# Side-chain changes in a nanobody designed against a PilZ domain protein

The target is a PilZ domain-containing protein from Halobacillus.

Target sequence: MRYKRHETLRYKFKDPLPASFKIIKIDDHAVDTTQGHGHIINMSPGGLRLAINLKLPAKQKVQLFVETTILNHSLHFISDVVWTKPVGSTQHYGLIFIDDHHEEIMKILKEYHKKQQSNFLLG

Starting nanobody, numbered sequentially like the target: QVQLQESGGGLVQAGGSLRLSCAASGRLSRNAAVGWFRQAPGKEREFVAAIILIVDSTKYVDSVKGRFTISRDNSKNTVYLEMNSLKPEDTAVYYCGANQRIPVSDSRWGDMKYWGQGTQVTVSS

Co-folded model of the target and the binder:
Amino acid sequence: MRYKRHETLRYKFKDPLPASFKIIKIDDHAVDTTQGHGHIINMSPGGLRLAINLKLPAKQKVQLFVETTILNHSLHFISDVVWTKPVGSTQHYGLIFIDDHHEEIMKILKEYHKKQQSNFLLG
Amino acid sequence: QVQLQESGGGLVQAGGSLRLSCAASGRLSRNAAVGWFRQAPGKEREFVAAIILIVDSTKYVDSVKGRFTISRDNSKNTVYLEMNSLKPEDTAVYYCGANQRIPVSDSRWGDMKYWGQGTQVTVSS
Repeated sequence: MRYKRHETLRYKFKDPLPASFKIIKIDDHAVDTTQGHGHIINMSPGGLRLAINLKLPAKQKVQLFVETTILNHSLHFISDVVWTKPVGSTQHYGLIFIDDHHEEIMKILKEYHKKQQSNFLLG
Repeated sequence: QVQLQESGGGLVQAGGSLRLSCAASGRLSRNAAVGWFRQAPGKEREFVAAIILIVDSTKYVDSVKGRFTISRDNSKNTVYLEMNSLKPEDTAVYYCGANQRIPVSDSRWGDMKYWGQGTQVTVSS
């Protein structure tokens, strides 16, 4: 049984990561929407914080497909929106991944963190 | 219980084209991924292309970008690989693979749960 992986690392990106998203489900209804764009503020093995200019439907369950790249790893997530917060002219959304990818995401985030430390020391 | 069957392989001259089909019997989830893989004699099976069904997002190994196209038929449980500008290096057994859940990263395409039996593609010079 796996648990407690969400307690290991929530990485805040110095430069928020570009990401794309699509709304794929609202409540119990699958939807086909156009691709939107935003930035990932932080990420843990179980979820991420997404900043976008679009206001998602309030009071409805929204599921997003999110895609980004970290160190040449193309990552794709099916995520549920669990909270929202207005931040200036944008909206931030807390997302939780519906599938368990903790080990793979942890490895990628640790690799990214290590590389950022190496670049800092060289520079 | 998904069974996959490939078809469309054969012998073709370099520079030619082939279209492979992967027919699924059984139900694929809307969250499924379907991919094409290939294995040349004495080599490991390698990823060629994949499609994420929920968003029709496509991915390719660099060596086939611009030459191969993965697609699907919305009315049928069938995924295609259109192969153009074929090279002798493309010679391999081509496999269709599927998973009811998408992988999180491009390094995990090979973790498919269902596999077809393969179809031979031979590209002569």

All structures and effects on binding described here are computed predictions, not laboratory measurements.

## 1. R30I, I52S and S105Y

With R30I in CDR1, I52S in CDR2 and S105Y in CDR3, predicted binding is much weaker than for the starting nanobody, which remains the working design. Originally, binder R30 hydrogen-bonds to the backbone of target I24, I52 rests against target F65 and H76, and S105 hydrogen-bonds to target E104. The variant cannot be placed reliably on the target, so its contacts are unknown, and no single change can be blamed.

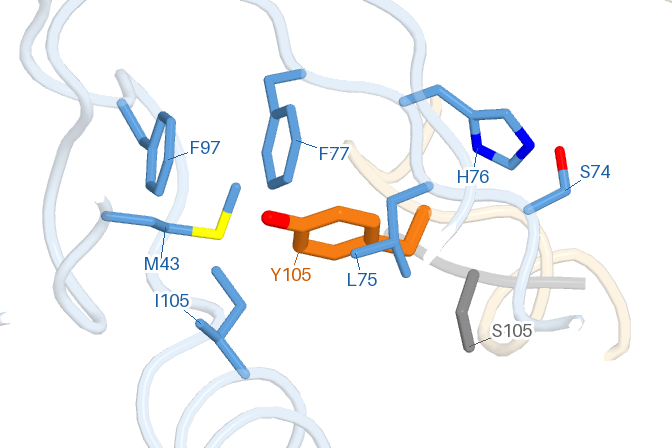
S105Y near target S74, L75, H76 and F77, with the variant laid onto the earlier pose (old side chain gray, new one orange, target residues blue). In every panel, a dashed line is a polar contact in that particular model; only those that persist from model to model count as bonds in the text.

## 2. R101I

R101I, in CDR3, is predicted to be deleterious and is discarded. Arginine forms a salt bridge with D99 in a target loop, whereas isoleucine touches the aspartate without offering a complementary charge. That loss may explain the result, although binder R30 also loses its hydrogen bond to target I24.

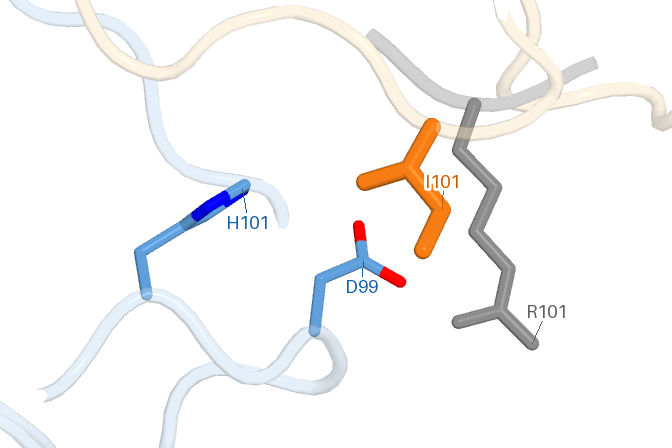
R101I beside target D99 and H101.

## 3. V55P

The modelled interface deteriorates sharply with V55P in CDR2, so valine stays. Proline keeps valine's contacts with target K22 and F65 and adds I24, while binder S57 now meets F65. These contacts do not explain the decline; proline's ring may restrict the loop's backbone unfavorably.

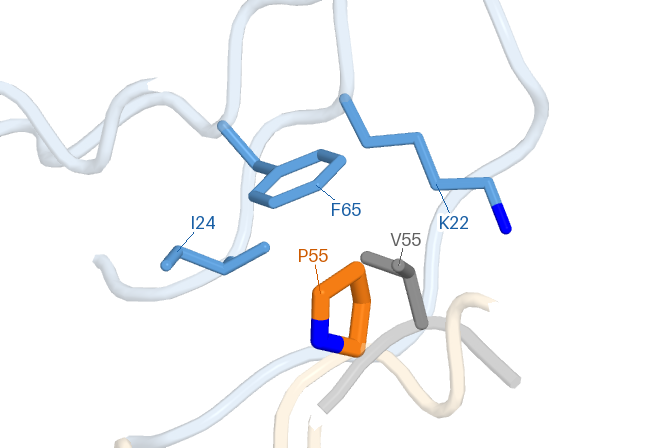
V55P with target K22, I24 and F65.

## 4. A33V

The variant carrying A33V in CDR1 comes out ahead in the prediction and becomes the working design. Neither residue makes lasting contact with the target, but the CDR3 contacts shift. Binder V104 reaches target L75, D106 hydrogen-bonds to target H73, and S105 bonds to target E104 through backbone instead of side chain. Binder I102 loses target I78, and P103 loses a backbone hydrogen bond to target H76. The larger valine may act indirectly, by adjusting how CDR3 sits.

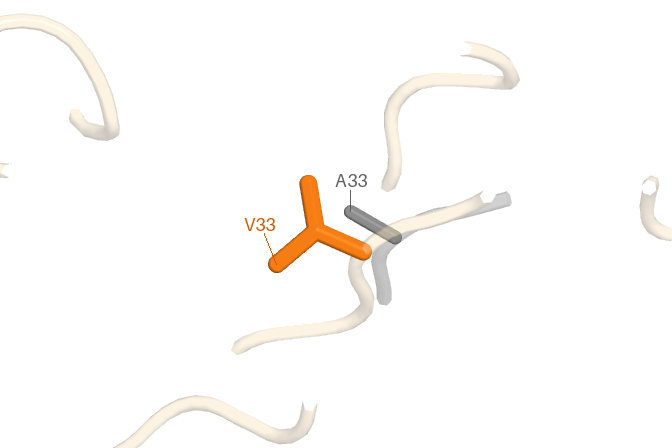
A33V, with no target residue close enough to be drawn.

## 5. S57R

Predicted binding is stronger with S57R in CDR2, and the change is carried forward. Serine only grazes target E67, whereas the long, positively charged arginine forms a salt bridge with it and hydrogen-bonds to target Q35. These bonds may contribute, though the comparison cannot separate the effect of gaining arginine from that of losing serine.

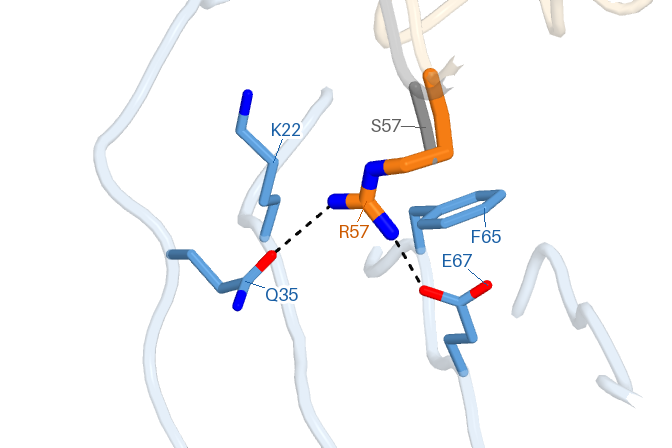
S57R among target K22, Q35, F65 and E67.

## 6. S107P

S107P, in CDR3, is computed to be highly unfavorable and is not kept. Serine lies against target H73, a contact that proline does not maintain. Binder V104 also loses target L75, and the backbone hydrogen bonds from V104 and S105 to target E104 disappear, although the S105 side chain regains its bond there. Proline probably distorts the neighboring stretch of the loop.

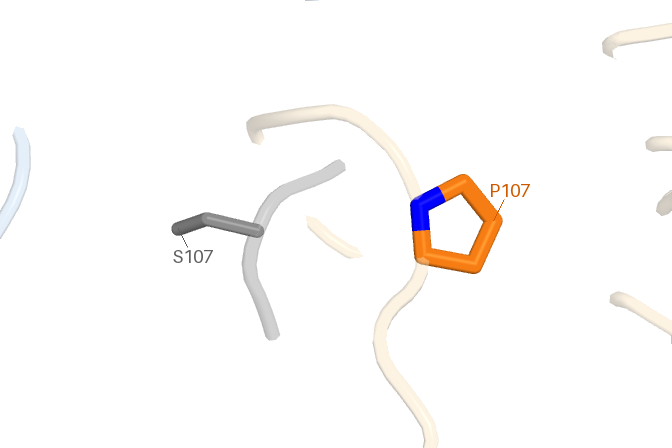
S107P, with the old binder laid onto the new pose and no target residue close enough to be drawn.

## 7. V104G

With V104G in CDR3, the variant falls behind in the prediction, and valine is retained. Valine nestles between L75 and F77 on a target strand, H101 on a loop, and E104 and I105 on a helix. Glycine keeps only the backbone pairing with target H76. New contacts by binder K59, I102 and S105 apparently cannot make up for emptying this partly hydrophobic pocket.

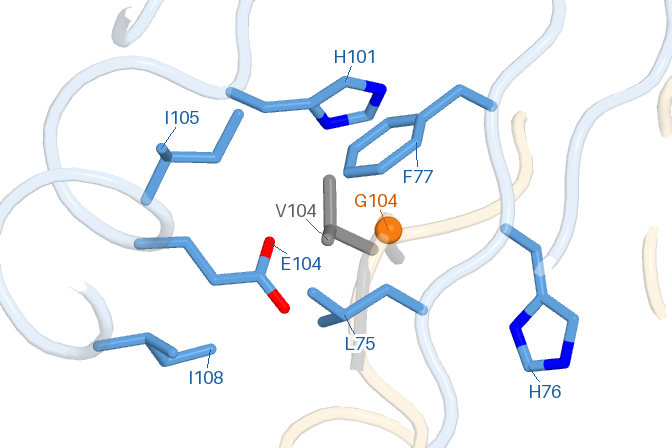
V104G among target L75, H76, F77, H101, E104 and I105.

## 8. R57G

R57G is predicted to be roughly neutral, and the working design keeps arginine. Glycine gives up the bonds to target Q35 and E67, while binder R30 gains contact with target A30 and I54 with target F65. Either these gains compensate or arginine's bonds add little on balance. The earlier predicted benefit of S57R therefore cannot be assigned simply to its salt bridge.

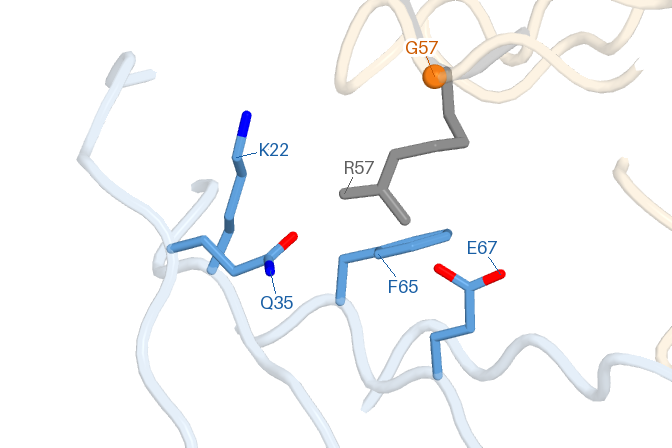
R57G near target K22, Q35, F65 and E67.

## 9. I52L, P103T and S105T

Combining I52L in CDR2 with P103T and S105T in CDR3 makes predicted binding far weaker, and none is adopted. Leucine keeps isoleucine's contact with target F65 but loses H76. Binder T103 makes a backbone hydrogen bond to target H76, which proline only brushed, and T105 touches target L75 while still bonding to E104. Elsewhere, binder V55 loses target K22, R57 loses Q35, and D106 loses its bond to H73. These losses may outweigh the gains, but the three changes cannot be judged separately.

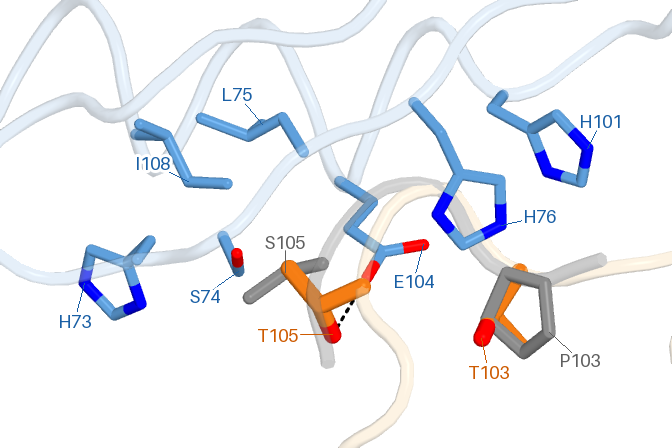
S105T and P103T beside target H73, S74, L75, H76 and E104.

## 10. I54V, Q100N and W109F

The modelled interface improves with I54V in CDR2 plus Q100N and W109F in CDR3, and all three enter the working design. Each makes a side chain smaller while preserving its character. Binder position 54 still touches target I24, position 109 still meets target H76, and position 100 remains without a stable target partner. Binder R30 gains target A30 and K59 gains target H76, suggesting a subtly better fit that cannot be credited to any one change.

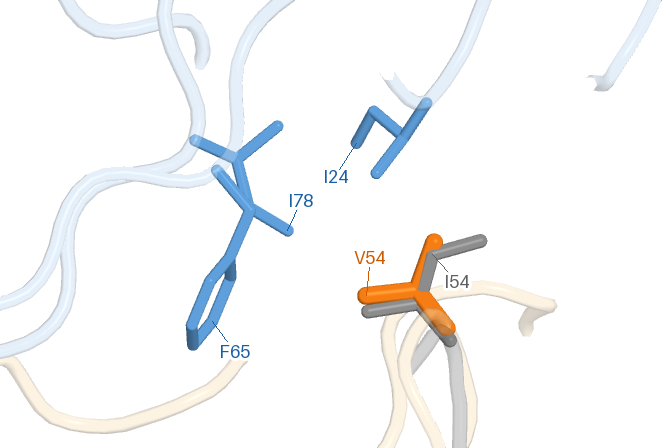
I54V with target I24, F65 and I78.

## 11. R57S, N99G and F109W

R57S in CDR2, together with N99G and F109W in CDR3, is predicted to be strongly deleterious, leaving the working design unchanged. Serine gives up arginine's bonds to target Q35 and E67, though it also removes a positive charge near target K22. Tryptophan touches target H76 as phenylalanine does, and binder position 99 engages the target in neither form. Binder K59 loses target H76, V104 loses L75, and S105 loses its backbone bond to E104. Since R57G was tolerated, the missing salt bridge alone seems an insufficient explanation.

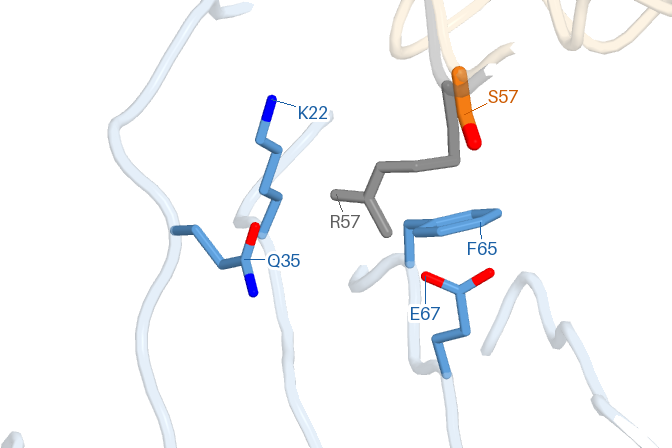
R57S near target K22, Q35, F65 and E67.

## 12. I52Q

The single CDR2 change I52Q puts the variant far behind in the prediction and is dropped. Glutamine hydrogen-bonds to target H76 but gives up isoleucine's nonpolar contacts with that ring and with F65. Binder K59 also loses its salt bridge to target E67, and R57 exchanges target Q35 for S74. This aromatic patch appears to prefer a well-fitted hydrophobic side chain to an extra hydrogen bond.

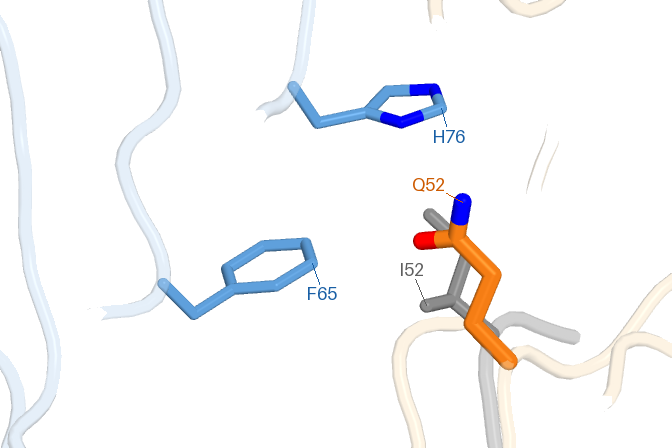
I52Q beside target F65 and H76.

## 13. V104P

V104P is computed to be unfavorable, so the working design retains valine. Proline preserves a backbone pairing with target H76 and touches target H101 and E104, but no longer reaches L75, F77 or I105. Binder K59 and I102 also lose contact with target H76. As with glycine, the likely cost is leaving the hydrophobic part of the pocket unfilled.

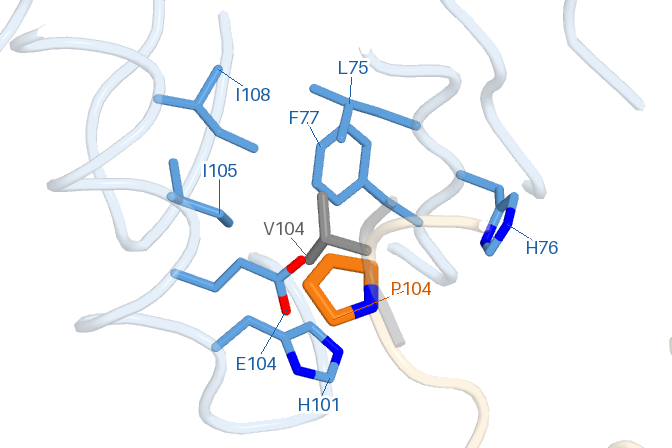
V104P among target L75, H76, F77, H101, E104 and I105.

## 14. I52T, R57F and S107R

Predicted binding is much weaker with I52T and R57F in CDR2 plus S107R in CDR3, and the variant is set aside. Threonine loses isoleucine's hold on target F65 and H76. Phenylalanine lies against target E67 and H76 without arginine's polar bonds, and binder K59 loses its own salt bridge to E67. Binder R107 keeps the contact with target H73 and adds a salt bridge to target E111. The damage around position 52 resembles that of I52Q, though its share cannot be isolated.

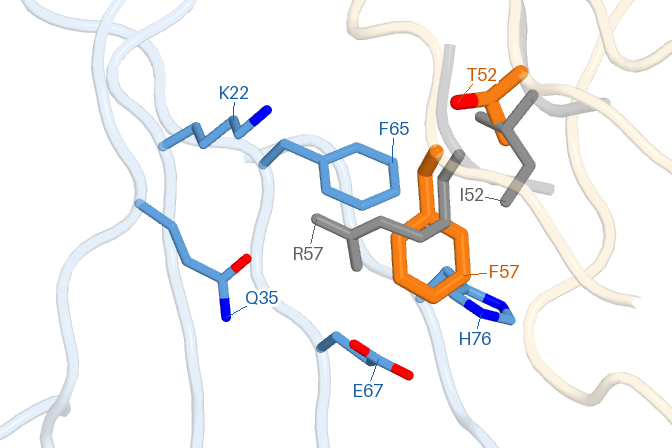
R57F and I52T with target K22, Q35, F65, E67 and H76.

## 15. R108A

With R108A in CDR3, the modelled interface deteriorates, and arginine is kept. Its salt bridge to E104 on the target helix gives way to a glancing contact from alanine. Binder K59 also loses target H76, V104 loses L75, and D106 loses its bond to H73. The charge pair may therefore help hold the wider interface in position.

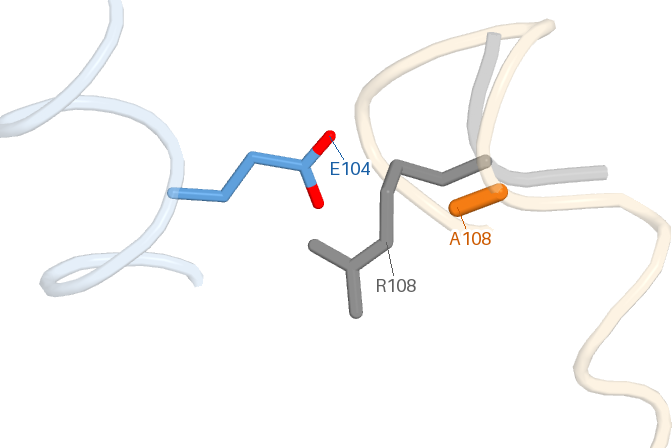
R108A beside target E104.

## The resulting design

The best design overall is variant 10, which carries A33V, I54V, S57R, Q100N and W109F. Its predicted binding is far stronger than that of the starting nanobody, and its interface is modelled with confidence.

Final sequence: QVQLQESGGGLVQAGGSLRLSCAASGRLSRNAVVGWFRQAPGKEREFVAAIILVVDRTKYVDSVKGRFTISRDNSKNTVYLEMNSLKPEDTAVYYCGANNRIPVSDSRFGDMKYWGQGTQVTVSS

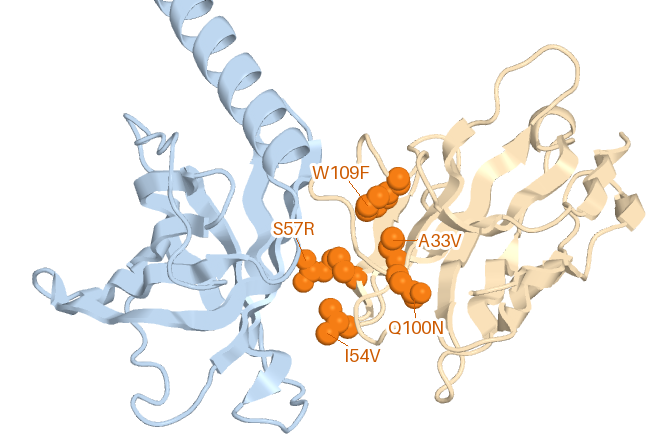
The whole final complex, with the target pale blue, the binder pale orange and the side chains that differ from the start as orange spheres.

## What this target asks of a binder

The predictions favor a CDR3 whose backbone pairs with the target strand at S74 and H76, through binder D106 and V104. They also favor two branched hydrophobic side chains: V104 in the pocket lined by target L75, F77 and I105, and I52 against target F65 and H76. Binder V54, V55, I102 and F109 extend the nonpolar contact across target I24, F65, H76 and I78.

Around this core, the modelled interface prefers arginine at binder 108, opposite target E104, and at 101, beside target D99, although the latter is not a salt bridge in the final model. Binder K59 pairs with target E67, while position 57 does about equally well with arginine or glycine. Valine at binder 33 is favored without touching the target, and the smaller residues at 54, 100 and 109 are supported only as a group.

The predictions argue against proline at binder 55, 104 or 107, glycine at 104, a polar replacement such as glutamine at 52, and removal of the positive charge at 101 or 108.